# Shaping a minibinder against a YbaK domain protein

The target is a YbaK/aminoacyl-tRNA synthetase-associated domain-containing protein from Alphaproteobacteria; the sequence may cover just one domain.

Target sequence: MPAPDDFSREPEKPLFALLDRLGIRTTTVSHEKVFTVAESARVKVDMPGGHTKNLFMKDKAGQLVLVCALHSTVLPLNQLHRALGCQRLSFTGAPLLWDVLGVTPGSVTGLAVMNDQAGRVRLVADAELLAHETLNFHPLRCDMTTAISRADFLGFAEATGHTVTPIDFTKLGQS

Starting binder, 78 residues: DRALEMSQRYMQEILLHLEALQQEFKGYSERYERKAQARIDRVRRMMRERYVLTPEEAERLLEAVNGLFEALNALDDQ

The site combines a hydrophobic patch (Met57, Leu77, Leu89, Phe91), a polar border (Asn78, Arg88) and loops bearing Phe35 and Pro105. Binder helix 1 runs along the loops to the patch, while helix 3 meets the patch and its border.

All structures and outcomes here come from computational prediction, not measurement. Each variant places substitutions in the current lead, the best binder design so far.

## 1. p.Val65Trp

Variant p.Val65Trp shows a large loss in predicted affinity. Binder Val65 rests against target Phe91, whereas the tryptophan variant cannot be placed reliably. The bulky indole probably does not fit this space.

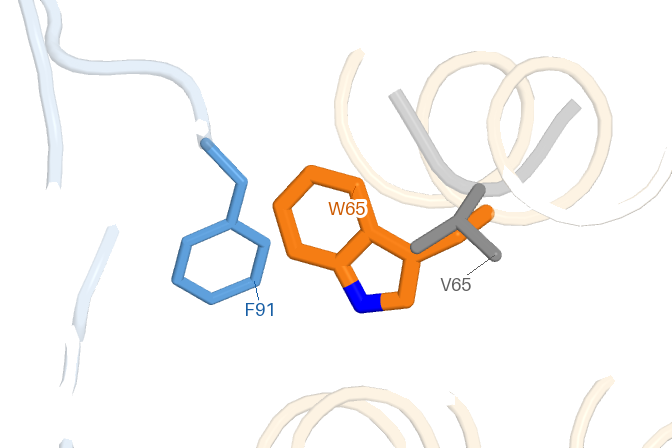
The p.Val65Trp substitution beside target Phe91, with the old side chain gray, the new one orange and the target blue. Each close-up shows one of several predicted models, with close polar atoms joined by dashes; the description keeps to bonds found in a majority of the models.

## 2. p.Arg9Ser + p.Glu13Arg

When p.Arg9Ser + p.Glu13Arg is introduced, predicted binding holds about steady. Binder Ser9 gives up arginine's hydrogen bonds to target Asp5, Thr104, Pro105 and Ser107. Binder Arg13 bonds to the backbone of target Asn54 and Pro105, where glutamate bonded to Gly106. These changes may offset each other, or neither may matter much. The pair is not kept.

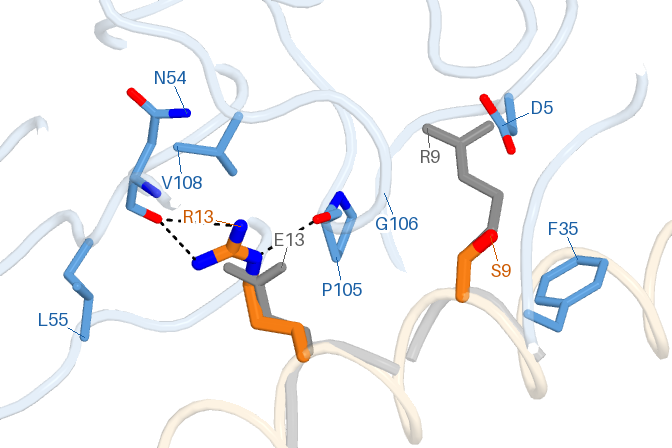
The p.Arg9Ser + p.Glu13Arg pair near target Asp5, Asn54, Pro105 and Gly106.

## 3. p.Glu24Asp + p.Val65Trp

Applied to the current lead, p.Glu24Asp + p.Val65Trp strongly disfavors predicted binding. Binder Glu24 hydrogen-bonds to the backbone of target Leu77, but the variant yields no dependable complex for comparison. Since Trp65 does this alone, the shorter acid's effect is unknown.

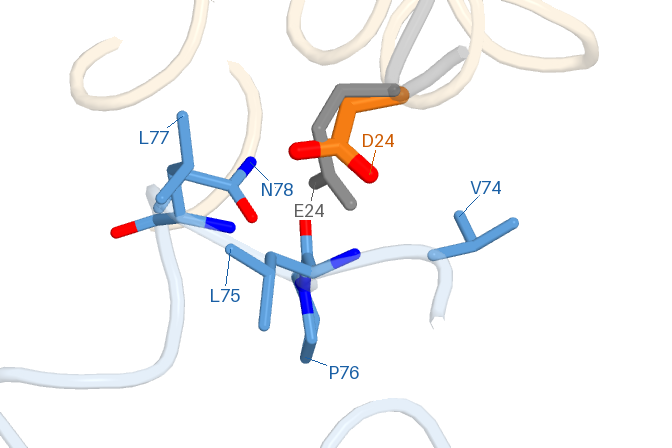
The p.Glu24Asp substitution, overlaid on the earlier pose, beside target Val74 through Asn78.

## 4. p.Gln12Gly + p.Leu21Phe

Variant p.Gln12Gly + p.Leu21Phe brings a large loss in computed affinity. Binder Gly12 loses glutamine's hydrogen bond to the target Val34 backbone and may destabilize the helix. Binder Phe21 retains leucine's contact with target Leu77 but not with Phe91. Either substitution could be responsible.

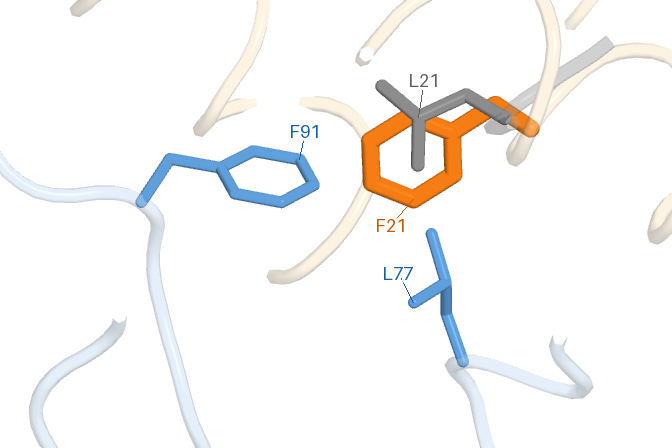
The p.Leu21Phe substitution with target Leu77 and Phe91.

## 5. p.Asn73Trp

When p.Asn73Trp enters the current lead, modelled binding declines sharply. Tryptophan still lies against target Arg88 but lacks asparagine's hydrogen bond to it, and binder Asp76 loses its packing with target Asn78. The ring apparently adds bulk without compensating interactions.

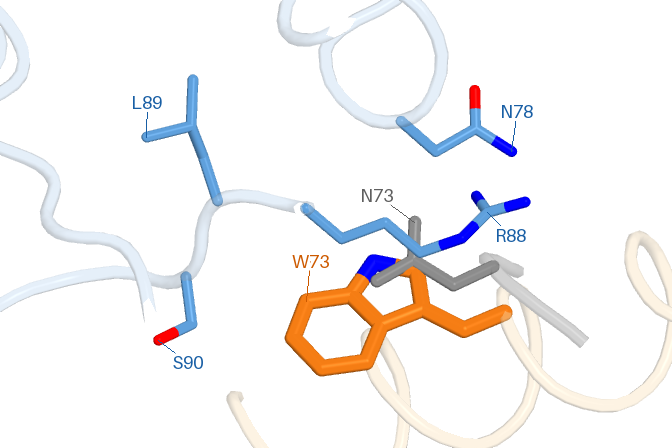
The p.Asn73Trp substitution near target Asn78, Arg88, Leu89 and Ser90.

## 6. p.Leu62Pro

Substitution p.Leu62Pro is predicted to disfavor binding heavily. Binder Leu62 only grazes target Phe91, Thr92 and Gly93, yet the variant has no trustworthy placement. Proline lacks a backbone amide hydrogen and likely disrupts helix 3.

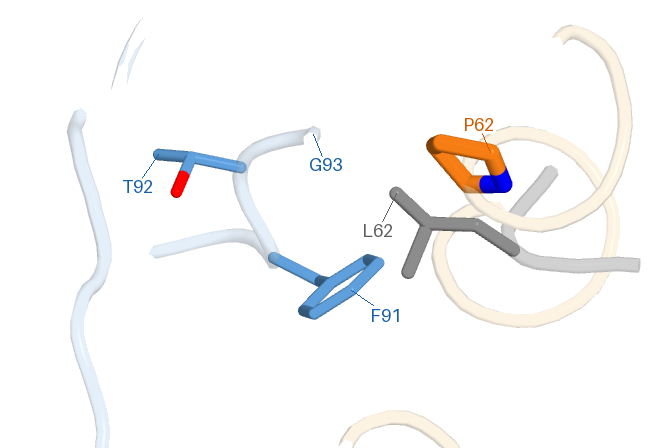
The p.Leu62Pro substitution beside target Phe91, Thr92 and Gly93.

## 7. p.Gln12Tyr + p.Asp77Trp

Variant p.Gln12Tyr + p.Asp77Trp gives a loss in predicted affinity. Binder Tyr12 touches target Phe35 and Thr36 but forfeits the Val34 hydrogen bond. Binder Trp77 loses aspartate's salt bridge to target Arg88 and finds no lasting partner. The added packing seemingly cannot replace these polar links.

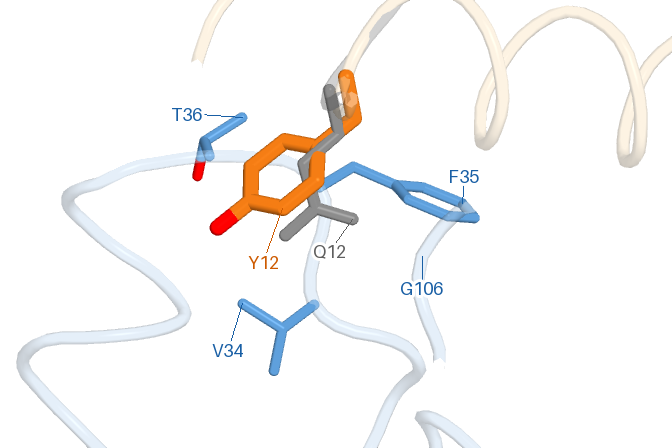
The p.Gln12Tyr substitution near target Val34, Phe35 and Thr36.

## 8. p.Phe69Ile + p.Asp77Trp

With p.Phe69Ile + p.Asp77Trp introduced, computed binding falls steeply. Binder Phe69 spans target Met57, Leu77, Leu89, Ser90 and Phe91, while the variant's position is uncertain. Isoleucine may underfill this patch, though removing binder Asp77's charge could contribute.

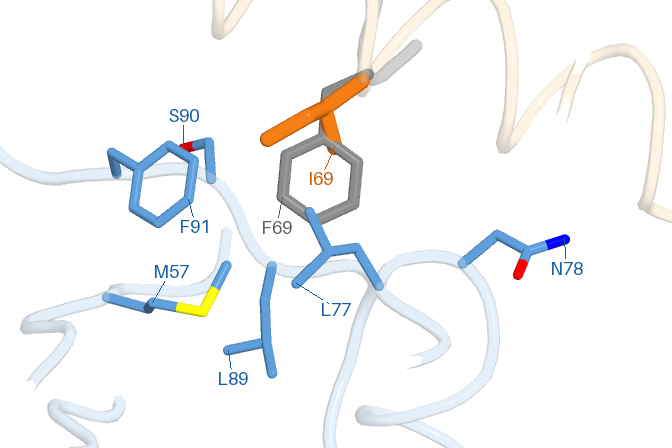
The p.Phe69Ile substitution among target Met57, Leu77, Leu89 and Phe91.

## 9. p.Arg2Lys + p.Arg9Met

Applied to the current lead, p.Arg2Lys + p.Arg9Met favors predicted binding. Binder Lys2 adds a salt bridge to target Asp6 and contact with Pro4. Binder Met9 sheds arginine's hydrogen bonds but stays against target Cys142, a plausible partner for a flexible nonpolar side chain. Neither substitution is tested alone, and both are carried into the current lead.

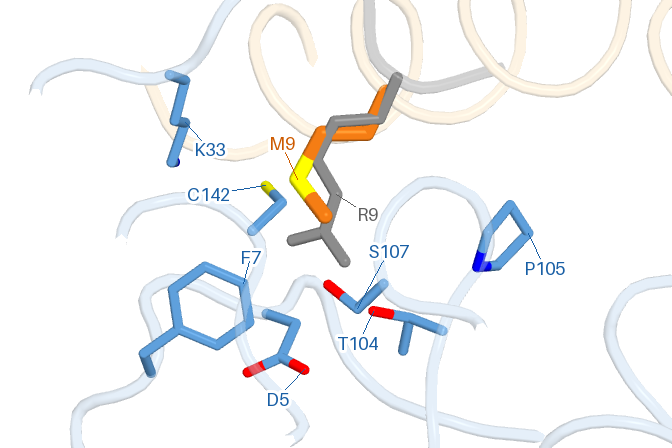
The p.Arg9Met substitution near target Asp5, Phe7, Pro105 and Cys142.

## 10. p.Gln23Ala + p.Phe69Val

Variant p.Gln23Ala + p.Phe69Val shows a large loss in modelled affinity. Binder position 23 only brushes target Val74 before and after. Binder Val69 reaches just target Phe91, so lost coverage of the hydrophobic patch is the likelier cause.

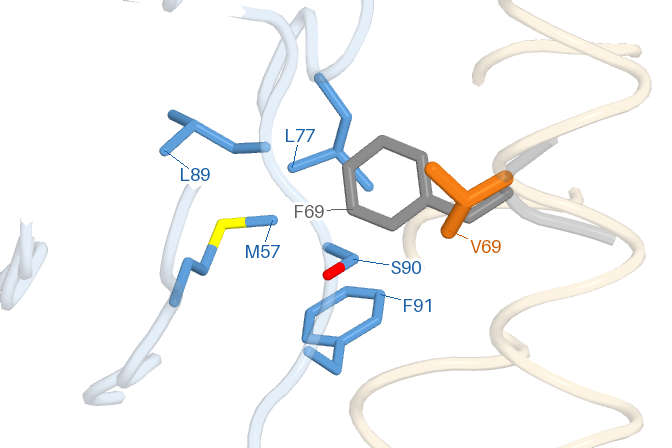
The p.Phe69Val substitution with target Met57, Leu77, Leu89 and Phe91.

## 11. p.Leu16Tyr + p.Glu24Val

When p.Leu16Tyr + p.Glu24Val is introduced, predicted binding stays roughly level. Binder Leu16 contacts target Lys53, and binder Glu24 contacts target Pro76 and Leu77; their replacements merely skim the surface. The contacts do not explain this tolerance. The current lead stands.

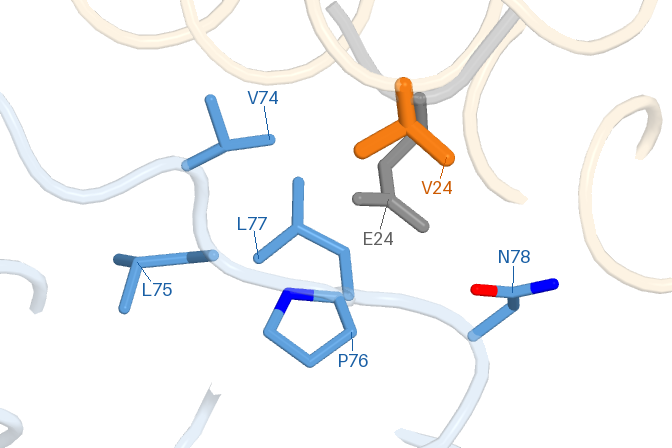
The p.Glu24Val substitution beside target Val74 through Asn78.

## 12. p.Asn73Tyr

Applied to the current lead, p.Asn73Tyr is predicted to favor binding. Where asparagine engages only target Arg88, tyrosine nestles against Asn78, His81 and Arg88 and hydrogen-bonds to the Leu89 backbone. Binder Glu70 gains a salt bridge to target Lys60, while binder Asp76 loses one to target Arg88.

Tryptophan fares badly here in the starting design, so ring shape and the hydroxyl probably matter more than aromaticity alone. Tyr73 joins the current lead.

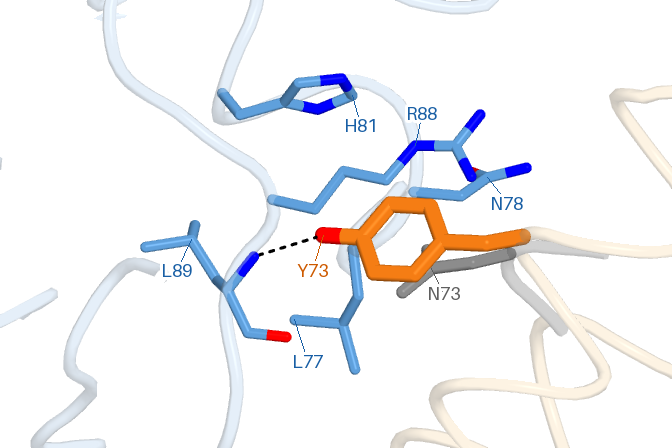
The p.Asn73Tyr substitution among target Asn78, His81, Arg88 and Leu89.

## 13. p.Leu72His + p.Tyr73Glu

Variant p.Leu72His + p.Tyr73Glu loses computed affinity. Binder His72 preserves leucine's contact with target Asn78. Binder Glu73 forms a salt bridge with target Arg88 but surrenders the His81 contact and Leu89 hydrogen bond, and binder Glu70's bridge disappears. Charge pairing appears a poor replacement for tyrosine's fit, although His72 may share the cost.

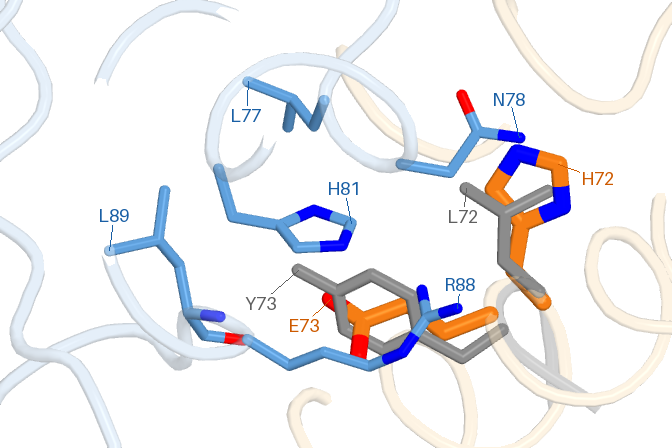
The p.Leu72His + p.Tyr73Glu pair near target Asn78, His81, Arg88 and Leu89.

## 14. p.Gln12Ala + p.Gln23Glu

When p.Gln12Ala + p.Gln23Glu is introduced, modelled binding declines. Binder Glu23 keeps glutamine's contact with target Val74, but binder Ala12 loses the bond to target Val34. Every Gln12 replacement tried loses that bond and fares worse, suggesting it matters, though each comes with another substitution.

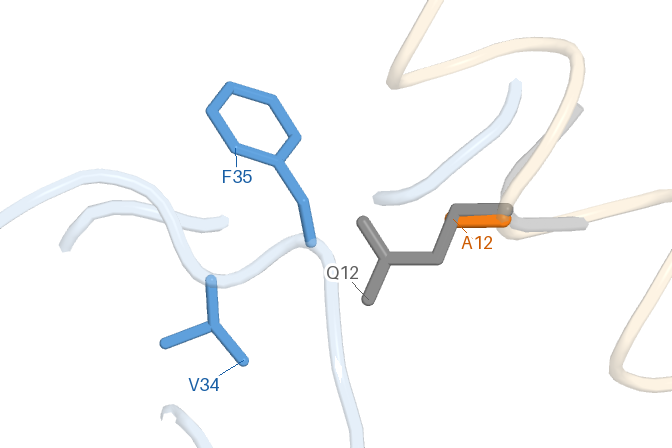
The p.Gln12Ala substitution beside target Val34 and Phe35.

## 15. p.Leu62Val + p.Asp77His

Applied to the current lead, p.Leu62Val + p.Asp77His strongly disfavors predicted binding. Binder Leu62 now contacts target Phe91 and Thr92; valine, shorter and less suited to helices, reaches only Phe91. Binder His77 loses the salt bridge to target Arg88. Both changes may contribute.

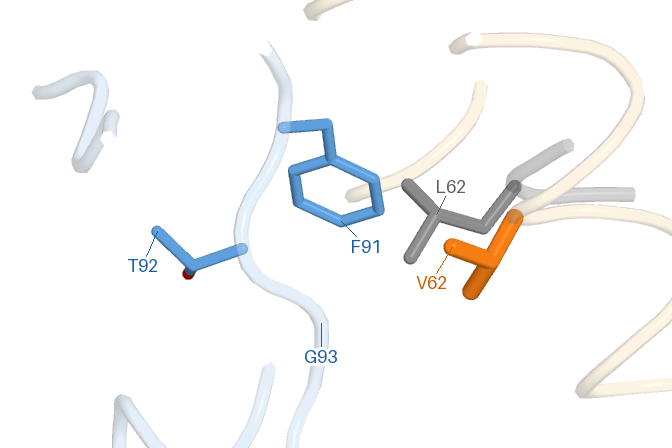
The p.Leu62Val substitution with target Phe91, Thr92 and Gly93.

## What the target wants

The best design is variant 12, carrying p.Arg2Lys + p.Arg9Met + p.Asn73Tyr. Its interface is confidently modelled, and its predicted binding is far better than the starting design's.

Final sequence: DKALEMSQMYMQEILLHLEALQQEFKGYSERYERKAQARIDRVRRMMRERYVLTPEEAERLLEAVNGLFEALYALDDQ

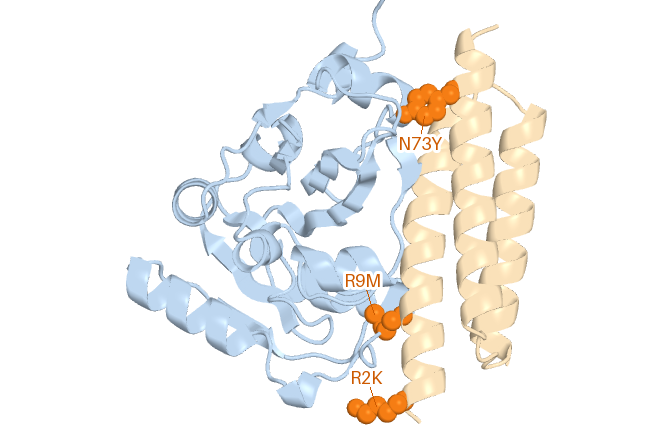
The final complex, with the target pale blue, the binder pale orange and the substituted side chains as orange spheres.

On binder helix 3, the predictions favor a broad aromatic Phe69 over the hydrophobic patch, with compact Val65 and helix-friendly Leu62 against target Phe91. At the polar border, they favor binder Tyr73, which combines packing with a backbone hydrogen bond, and probably an acid at position 77 facing target Arg88.

On binder helix 1, where the evidence comes from paired substitutions, they favor Lys2 together with nonpolar Met9, and a hydrogen-bonding Gln12. Binder positions 13, 16 and 24 appear more tolerant.

The predictions argue against tryptophan at binder position 65 or 73, proline at 62 and, less directly, smaller branched side chains at 69.